The target is the medium/long-chain acyl-CoA thioesterase YigI from Rhodospirillaceae.

Target sequence: MTEPLNKDQVQTLLDDSPYIGFMNLEVVSMDLDKDEIVIKMPMRPEFERRVGTGQYHGGAIAALIDIAGDYALVMKVGGGVPTINFRVDFLRPGTNTSLTATATTRRLGRSVAVVDIDVHDDQGKLCAVGRGTYSPNVG

Starting antibody Fv, numbered sequentially along each chain: VH: EVQLVESGGGLVQPGGSLRLSCAASGFTFSRSAMTWVRQAPGKGLEWVSYIALLRDDAYYADSVKGRFTISRDNSKNTLYLQMNSLRAEDTAVYYCARNRIDGSEDGREVWGQGTLVTVSS VL: DIQMTQSPSSLSASVGDRVTITCQASQDIGDDLNWYQQKPGKAPKLLIYDADSLETGVPSRFSGSGSGTDFTFTISSLQPEDIATYYCQQDYGNTFTFGQGTKVEIK

In silico complex, binder last:
């Protein structure tokens, strides 16, 4: 029996994960009817590409994309959803900014789901795009 | 249609306060970064402040930091600029603008028509 | 604080002339430079974003180039409706700064 999660439940899952909790992610909004989740990642020193640049390491952006895509499904299915693969196109360095991922599910099938993710900076500039493929069959 | 309408300008004495409003329509207000820009009579454009999309993270020009506060009320689709400790050099037409949104079909930058603030004894 | 130095401060040209305005940033800002047009009594209008990308609805006679610290704005064939003041503006990181502006007039 699948139960969708509310925003507080998703936030707790993010906060309680060892790796994800380190990222200090915030669920900004969830819309179960539009299959959309919005997650904000505040800047922190450990995300910096090189000391003094104020620019995000690509790994931090990639992790945000994977997590946002995954939790766009977790919020709907109420349980863990493993990643099959994902792709990231890096378009612009994020500089002295938080990053906001908007993840929208393109298809939620029984065995395979596809989610599109856009990452914007605080000004609305597009820093990265991604697409994730996930396994929603949690067993 | 995207529209921005500023209000709240007027004459104020030095050291006074004034709150500007920018009423927004035609777009998802919370999903846009919003900006205040001012222009003193006969002078160039000067950035004042912007507020981030989706959250209230706010950034300010050095000339207004500590005196001005940008905020928004998403339930009223309204952007605000609270201006305290006003000085003669704050005299300007104040514009609000919606920042450009990359990857959106209707994401082009949009400006209001401006509201005049005069700081004079 | 990033300083934007714009040249020239004004210019006069004939209809059909090629017009060039330059903008120099005090530090490397990548492609984070915009160009605005402001006609008398009107709000500014974005023409070029990300140094060289033309905004929707802007005529193709307008163009931008450059990256890093040195940027150029060009009107390939000046038209009477292009009388305006033009501004460069950086949006690198979390601050903005405008250049001083360039007033363009018809001879």
């Amino acid at each position: 029996m699948t139960e969708p999660l509310n925003k507080d439940q998703v936030q707790t899952l993010l906060d309680d994960s060892p790796y994800i909790g380190f990222m200090n992610l915030e669920v900004v909004s969830m819309d179960l009817d539009k299959d959309e989740i919005v997650i904000k990642m505040p800047m922190r020193p450990e995300f910096e590409r090189r000391v003094g640049t104020g620019q995000y390491h690509g790994g931090a952006i990639a992790a945000l994309i994977d997590i946002a895509g995954d939790y766009a499904l977790v919020m709907k299915v109420g349980g863990g959803v493993p990643t099959i693969n994902f792709r990231v196109d890096f378009l612009r360095p994020g500089t002295n900014t938080s990053l906001t991922a908007t993840a929208t599910t393109r298809r939620l099938g029984r065995s395979v789901a596809v989610v599109d993710i856009d990452v914007h900076d605080d000004q609305g500039k597009l820093c990265a795009v991604g697409r994730g493929t996930y396994s929603p069959n949690v067993g | 249609e995207v529209q921005l309408v500023e209000s709240g300008g007027g004459l104020v004495q030095p050291g006074g306060s004034l709150r500007l409003s920018c009423a927004a329509s035609g777009f998802t207000f919370s999903r846009s970064a919003m900006t205040w820009v001012r222009q003193a009579p006969g002078k160039g454009l000067e950035w004042v402040s912007y507020i981030a999309l989706l959250r209230d993270d706010a950034y300010y020009a050095d000339s207004v930091k500590g005196r001005f506060t940008i905020s928004r009320d998403n339930s009223k689709n309204t952007l605000y600029l609270q201006m305290n400790s006003l000085r003669a050099e704050d005299t300007a037409v104040y514009y609000c603008a919606r920042n450009r949104i990359d990857g959106s079909e209707d994401g082009r930058e949009v400006w209001g028509q401006g509201t005049l603030v005069t700081v004079s004894s | 604080d990033i300083q934007m130095t714009q040249s020239p401060s004004s210019l006069s040209a004939s209809v059909g002339d090629r017009v060039t305005i330059t903008c120099q940033a005090s530090q490397d800002i990548g492609d984070d430079l915009n160009w605005y047009q402001q006609k008398p009594g009107k709000a500014p209008k974005l023409l070029i974003y990300d140094a060289d990308s033309l905004e929707t609805g802007v005529p193709s006679r307008f163009s931008g180039s450059g990256s890093g610290t040195d940027f150029t704005f060009t009107i390939s064939s000046l038209q009477p409706e292009d009388i305006a003041t033009y501004y460069c503006q950086q949006d690198y990181g979390n601050t903005f700064t405008f250049g001083q502006g360039t007033k363009v007039e018809i001879k």

All structures and binding effects described here are computed, and none has been measured.

The first step is VH L54F in CDR-H2, where the leucine rests against target Val28 and Thr100. This is predicted to strengthen binding, and it is kept. Phe54 retains both contacts and adds target Val38, so the larger ring probably covers this hydrophobic strand surface more fully. Elsewhere, VH Asn99 gains a hydrogen bond to the backbone of target Gln123.

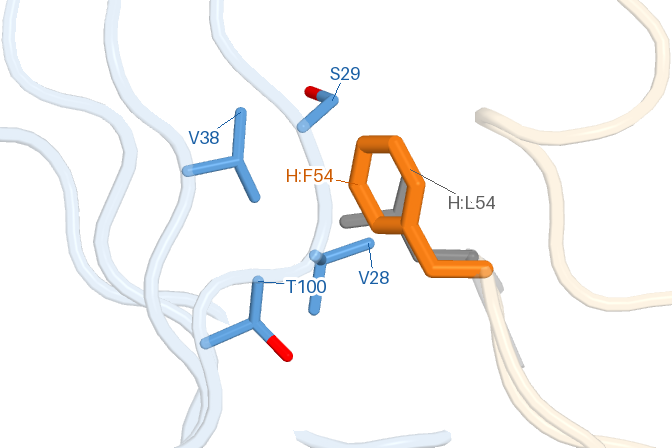
VH L54F, with the old side chain in gray, the new one in orange, and target Val28, Ser29, Val38 and Thr100 in blue. Each close-up shows one of several predicted models, with close polar atoms joined by dashes; only those that persist from model to model count as bonds in the text.

Next comes VH L53F + VL F96R. Leu53 lies against target Thr100 and Asp122, and Phe96 against target Gln123. The modelled interaction gets stronger, and both changes carry forward. Phe53 additionally reaches target His120 and Gly124 and has a backbone hydrogen bond with Asp122, while Arg96 hydrogen-bonds to Gln123. Wider packing or a polar partner for the glutamine could each help, but their shares cannot be separated.

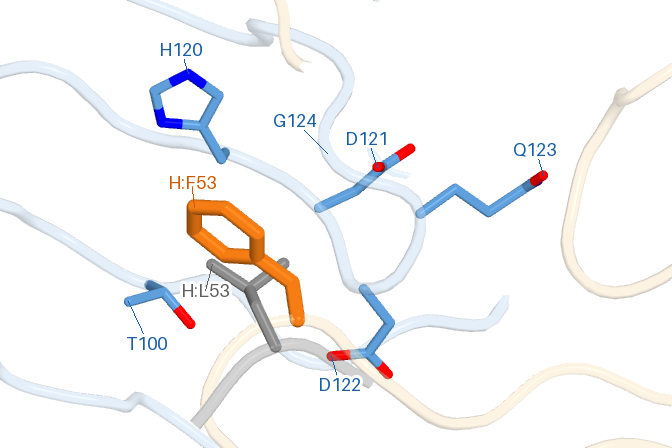
VH L53F with target Thr100 and the stretch from His120 to Gly124.

VH Y50I replaces a CDR-H2 tyrosine that sits against target Asp122 and Gln123. It comes out behind the best design so far in the prediction, so Tyr50 stays. Isoleucine contacts only Gln123, which suggests that the ring's reach is needed to span both loop residues.

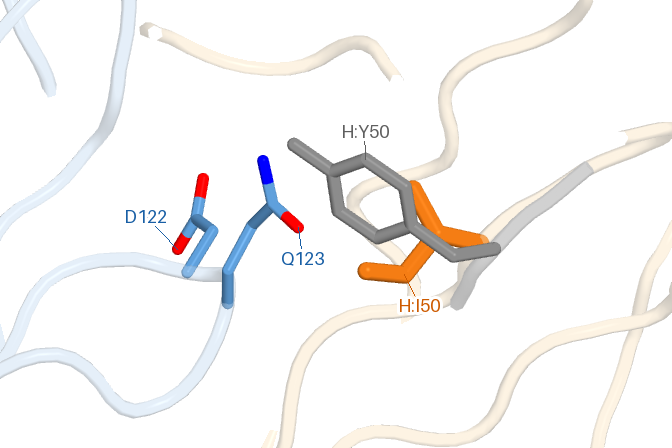
VH Y50I beside target Asp122 and Gln123.

VH R55S + D102T alters two charged residues. Arg55 forms a salt bridge with target Glu26 but also lies against the positive Lys40. Asp102, in CDR-H3, hydrogen-bonds through its backbone to target His120 and Gly124, contacts Lys125 and Leu126, and bonds through its side chain to the Leu126 backbone. Predicted binding is essentially unchanged, and the pair is not adopted.

Ser55 hydrogen-bonds to Lys40, and Thr102 keeps the backbone bonds while losing the Leu126 bond and the Lys125 contact. A salt bridge also appears between VL Asp31 and target Arg92, so gains and losses may cancel.

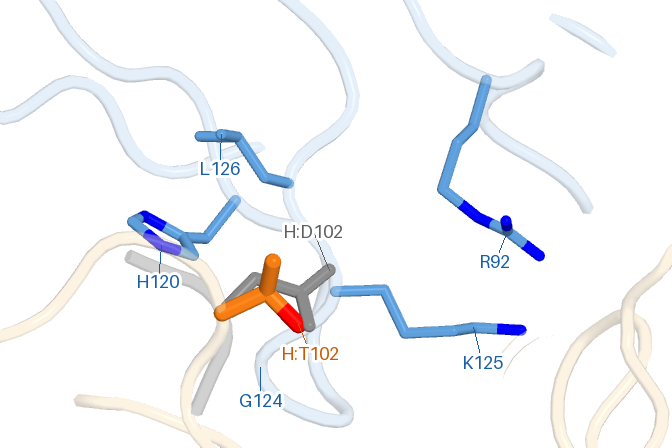
VH D102T among target Arg92, His120, Gly124, Lys125 and Leu126.

In CDR-H1, VH R31N changes the arginine that pairs with target Glu36. The change is computed to be strongly unfavorable and is dropped. Asn31 finds no lasting contact, and the salt bridge from VH Asp57 to target Lys40 also disappears. A short, neutral side chain apparently cannot stand in for the charge pair.

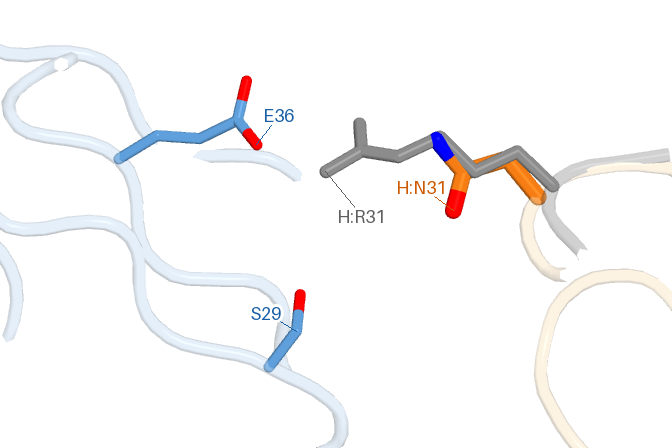
VH R31N near target Ser29 and Glu36.

VH D102T is then tried alone, again replacing the aspartate that engages target His120 and Gly124 through Leu126. It is predicted to weaken binding, so Asp102 remains. Here the threonine only grazes His120 and Gly124. Aspartate's bond to the Leu126 backbone may help seat the loop, although the contacts do not explain why threonine stays seated when Ser55 accompanies it.

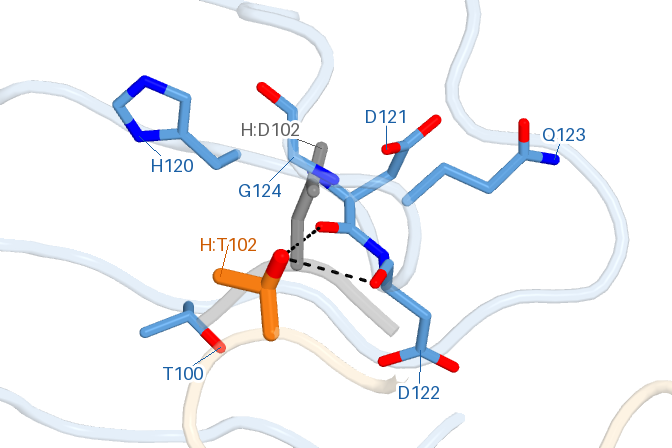
VH D102T with target Thr100 and His120 through Gly124, the old binder overlaid on the new pose.

The other half of that pair, VH R55S, removes the arginine beside target Glu26 and Lys40. It comes out about level in the prediction, and Arg55 is retained. Serine again bonds to Lys40, and VL Asp31 again pairs with target Arg92. These gains, with relief from the repulsion by Lys40, plausibly offset the lost Glu26 salt bridge.

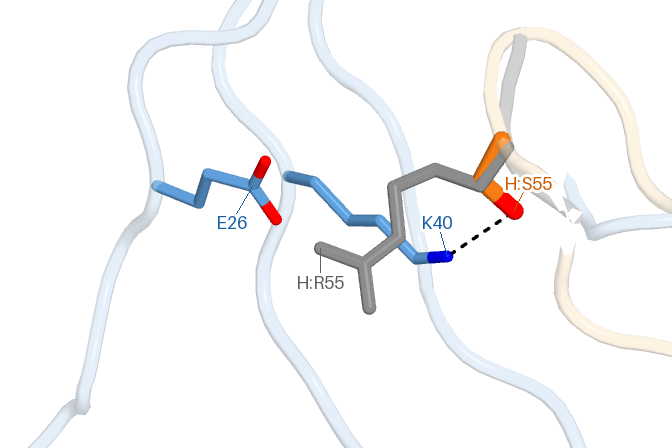
VH R55S with target Glu26 and Lys40.

VH A33K puts lysine in place of a CDR-H1 alanine that touches target Gln123. The modelled interaction gets much weaker, and the change is discarded. No reliable binding pose emerges, so there are no new contacts to interpret. One possibility is that a long, charged side chain has no room this close to the target loop.

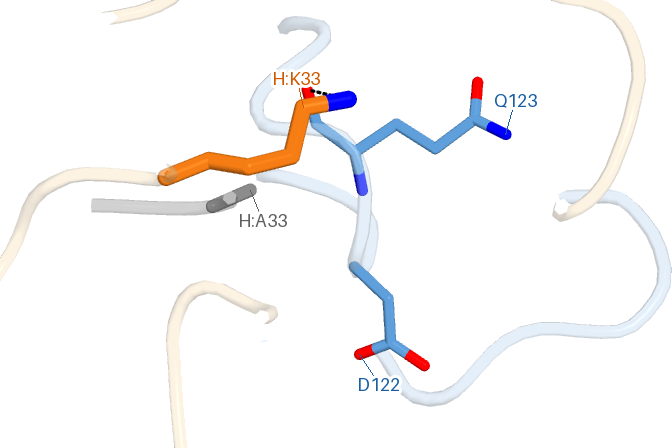
VH A33K with target Asp122 and Gln123.

The next step is VH Y59H + VL D91E. Tyr59 leans on target Asp122 and hydrogen-bonds to it. Asp91 forms a salt bridge with target Lys125 and makes backbone hydrogen bonds to Gln123 and Lys125. The pair is computed to be unfavorable and is left out. His59 keeps the hydrogen bond without the packing, while Glu91 keeps the salt bridge without the backbone bond to Lys125. Either loss could be responsible, and new polar contacts elsewhere do not appear to compensate.

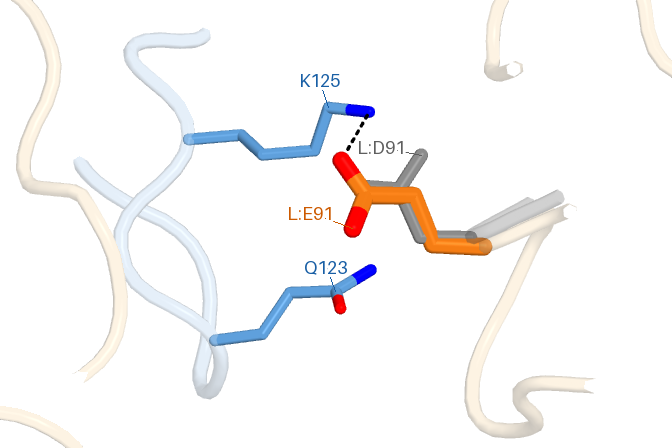
VL D91E next to target Gln123 and Lys125.

VH D57V + Y59Q changes the same tyrosine on target Asp122, along with an aspartate that pairs with target Lys40 but sits near the like-charged Asp122. This variant falls behind in the prediction and is set aside. Val57 makes only glancing contact, Gln59 has no stable partner, and VH Arg55 loses its bridge to target Glu26. Any relief from repulsion seems to be outweighed, though neither change can be blamed individually.

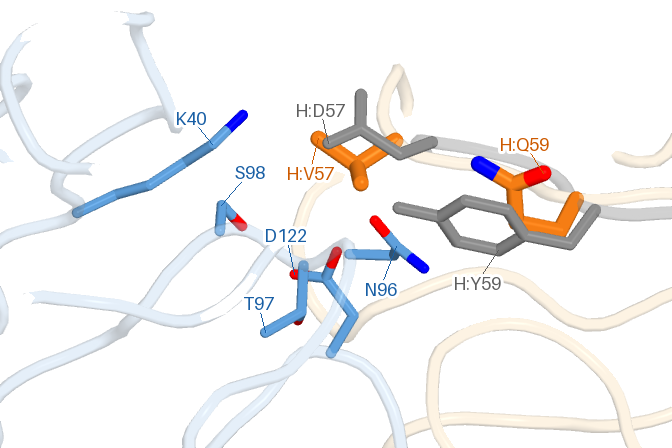
VH D57V + Y59Q with target Lys40, Asn96 through Ser98, and Asp122.

VH N99Q lengthens the CDR-H3 side chain that hydrogen-bonds to the backbone of target Gln123. It is predicted to weaken binding, and Asn99 stays. Glutamine makes the same bond, so the contacts leave this result unexplained.

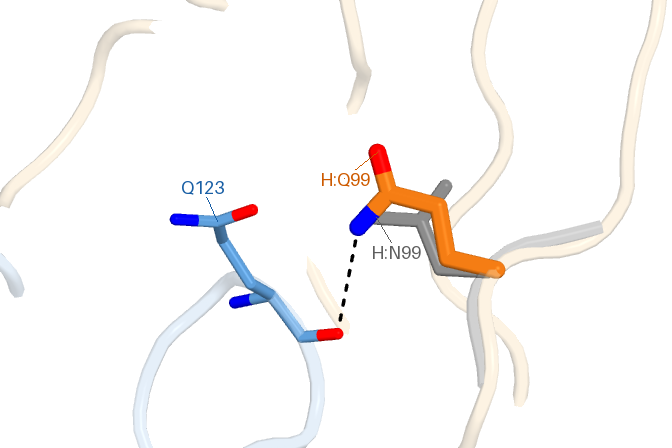
VH N99Q beside target Gln123.

Further along the loop, VH I101F replaces an isoleucine that only brushes target His120 and Gly124. The change is computed to be favorable and joins the best design so far. Phe101 settles against both residues, probably filling space that isoleucine leaves open next to the glycine. VH Phe54 also picks up target Ser29.

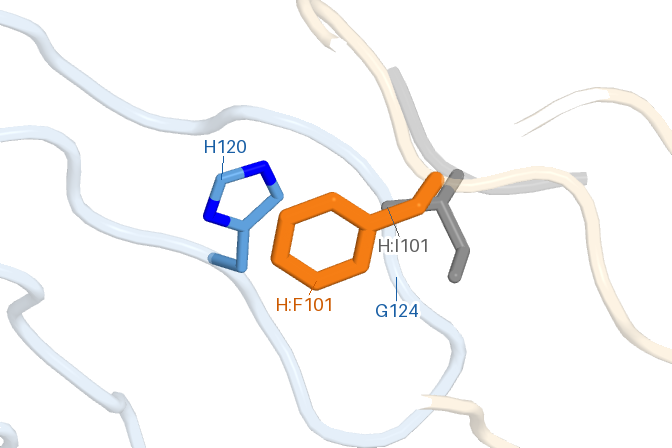
VH I101F with target His120 and Gly124.

VH R100E reverses the charge of an arginine in marginal contact with target Gln123 and Gly124. It comes out far behind in the prediction, so Arg100 is kept. The variant cannot be placed on the target with confidence, and the arginine's sparse contacts do not account for so large an effect. It might support the shape of CDR-H3, or extra negative charge might be poorly tolerated near target Asp122.

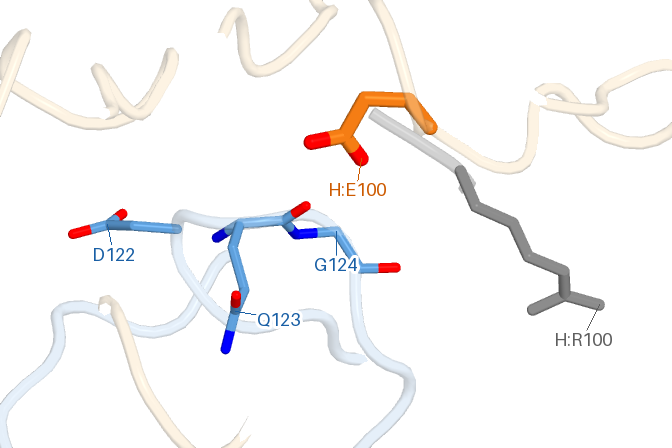
VH R100E overlaid on the earlier design's pose, with target Asp122, Gln123 and Gly124.

VH R31T tries threonine at the arginine paired with target Glu36. Binding is predicted to weaken greatly, and the change is rejected. Thr31 has no persistent contact, and VH Phe54 loses target Ser29. As with asparagine, the likely cause is the missing salt bridge.

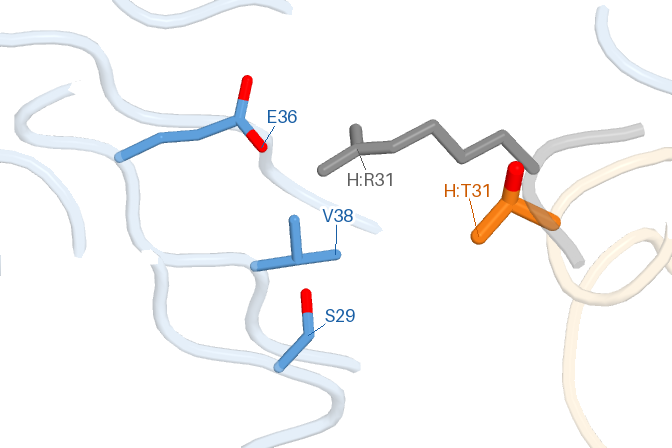
VH R31T near target Ser29, Glu36 and Val38.

VH A33G removes the methyl group that rests on target Gln123. The modelled interaction gets weaker, so alanine remains. Glycine makes no steady contact, and VH Phe53 shifts its packing from target Thr100, His120 and Asp122 to Gln123 and Gly124. Together with the lysine result, this suggests a site suited to a small side chain.

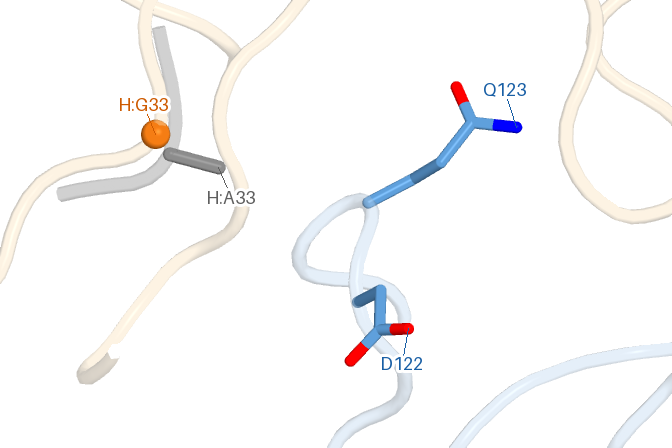
VH A33G beside target Asp122 and Gln123.

The best design overall carries VH L53F + L54F + I101F and VL F96R. It comes out far ahead of the starting Fv in the prediction, and its interface is modelled with confidence.

Final sequence: VH: EVQLVESGGGLVQPGGSLRLSCAASGFTFSRSAMTWVRQAPGKGLEWVSYIAFFRDDAYYADSVKGRFTISRDNSKNTLYLQMNSLRAEDTAVYYCARNRFDGSEDGREVWGQGTLVTVSS VL: DIQMTQSPSSLSASVGDRVTITCQASQDIGDDLNWYQQKPGKAPKLLIYDADSLETGVPSRFSGSGSGTDFTFTISSLQPEDIATYYCQQDYGNTRTFGQGTKVEIK

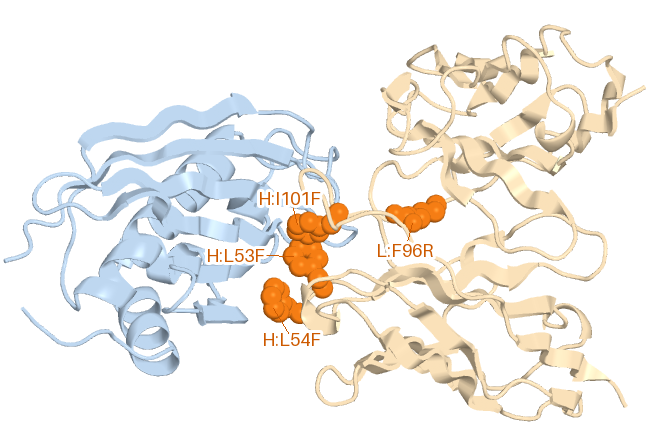
The whole final complex, with the target in pale blue, the binder in pale orange and the changed side chains as orange spheres.

Against this target, the predictions favor aromatic packing supported by well-placed charges. Phenylalanine suits VH 54, over target Val28 and Val38, and VH 101, against target His120 and Gly124. VH Phe53 and VL Arg96 are supported only as a pair. Around target Asp122 and Gln123, the preferred residues are a small VH Ala33, an aromatic VH Tyr50 and a short amide at VH Asn99. Among the charges, VH Arg31 facing target Glu36 and VH Arg100 look most important to preserve, and aspartate is the safer choice at VH 102. VH Asp57, VH Tyr59 and VL Asp91 also seem worth keeping, on the evidence of paired changes, whereas VH 55 accepts either arginine or serine.

The predictions argue most strongly against short neutral residues at VH 31, lysine at VH 33 and glutamate at VH 100. Even a conservative swap that preserves a hydrogen bond, such as VH N99Q, can cost predicted binding.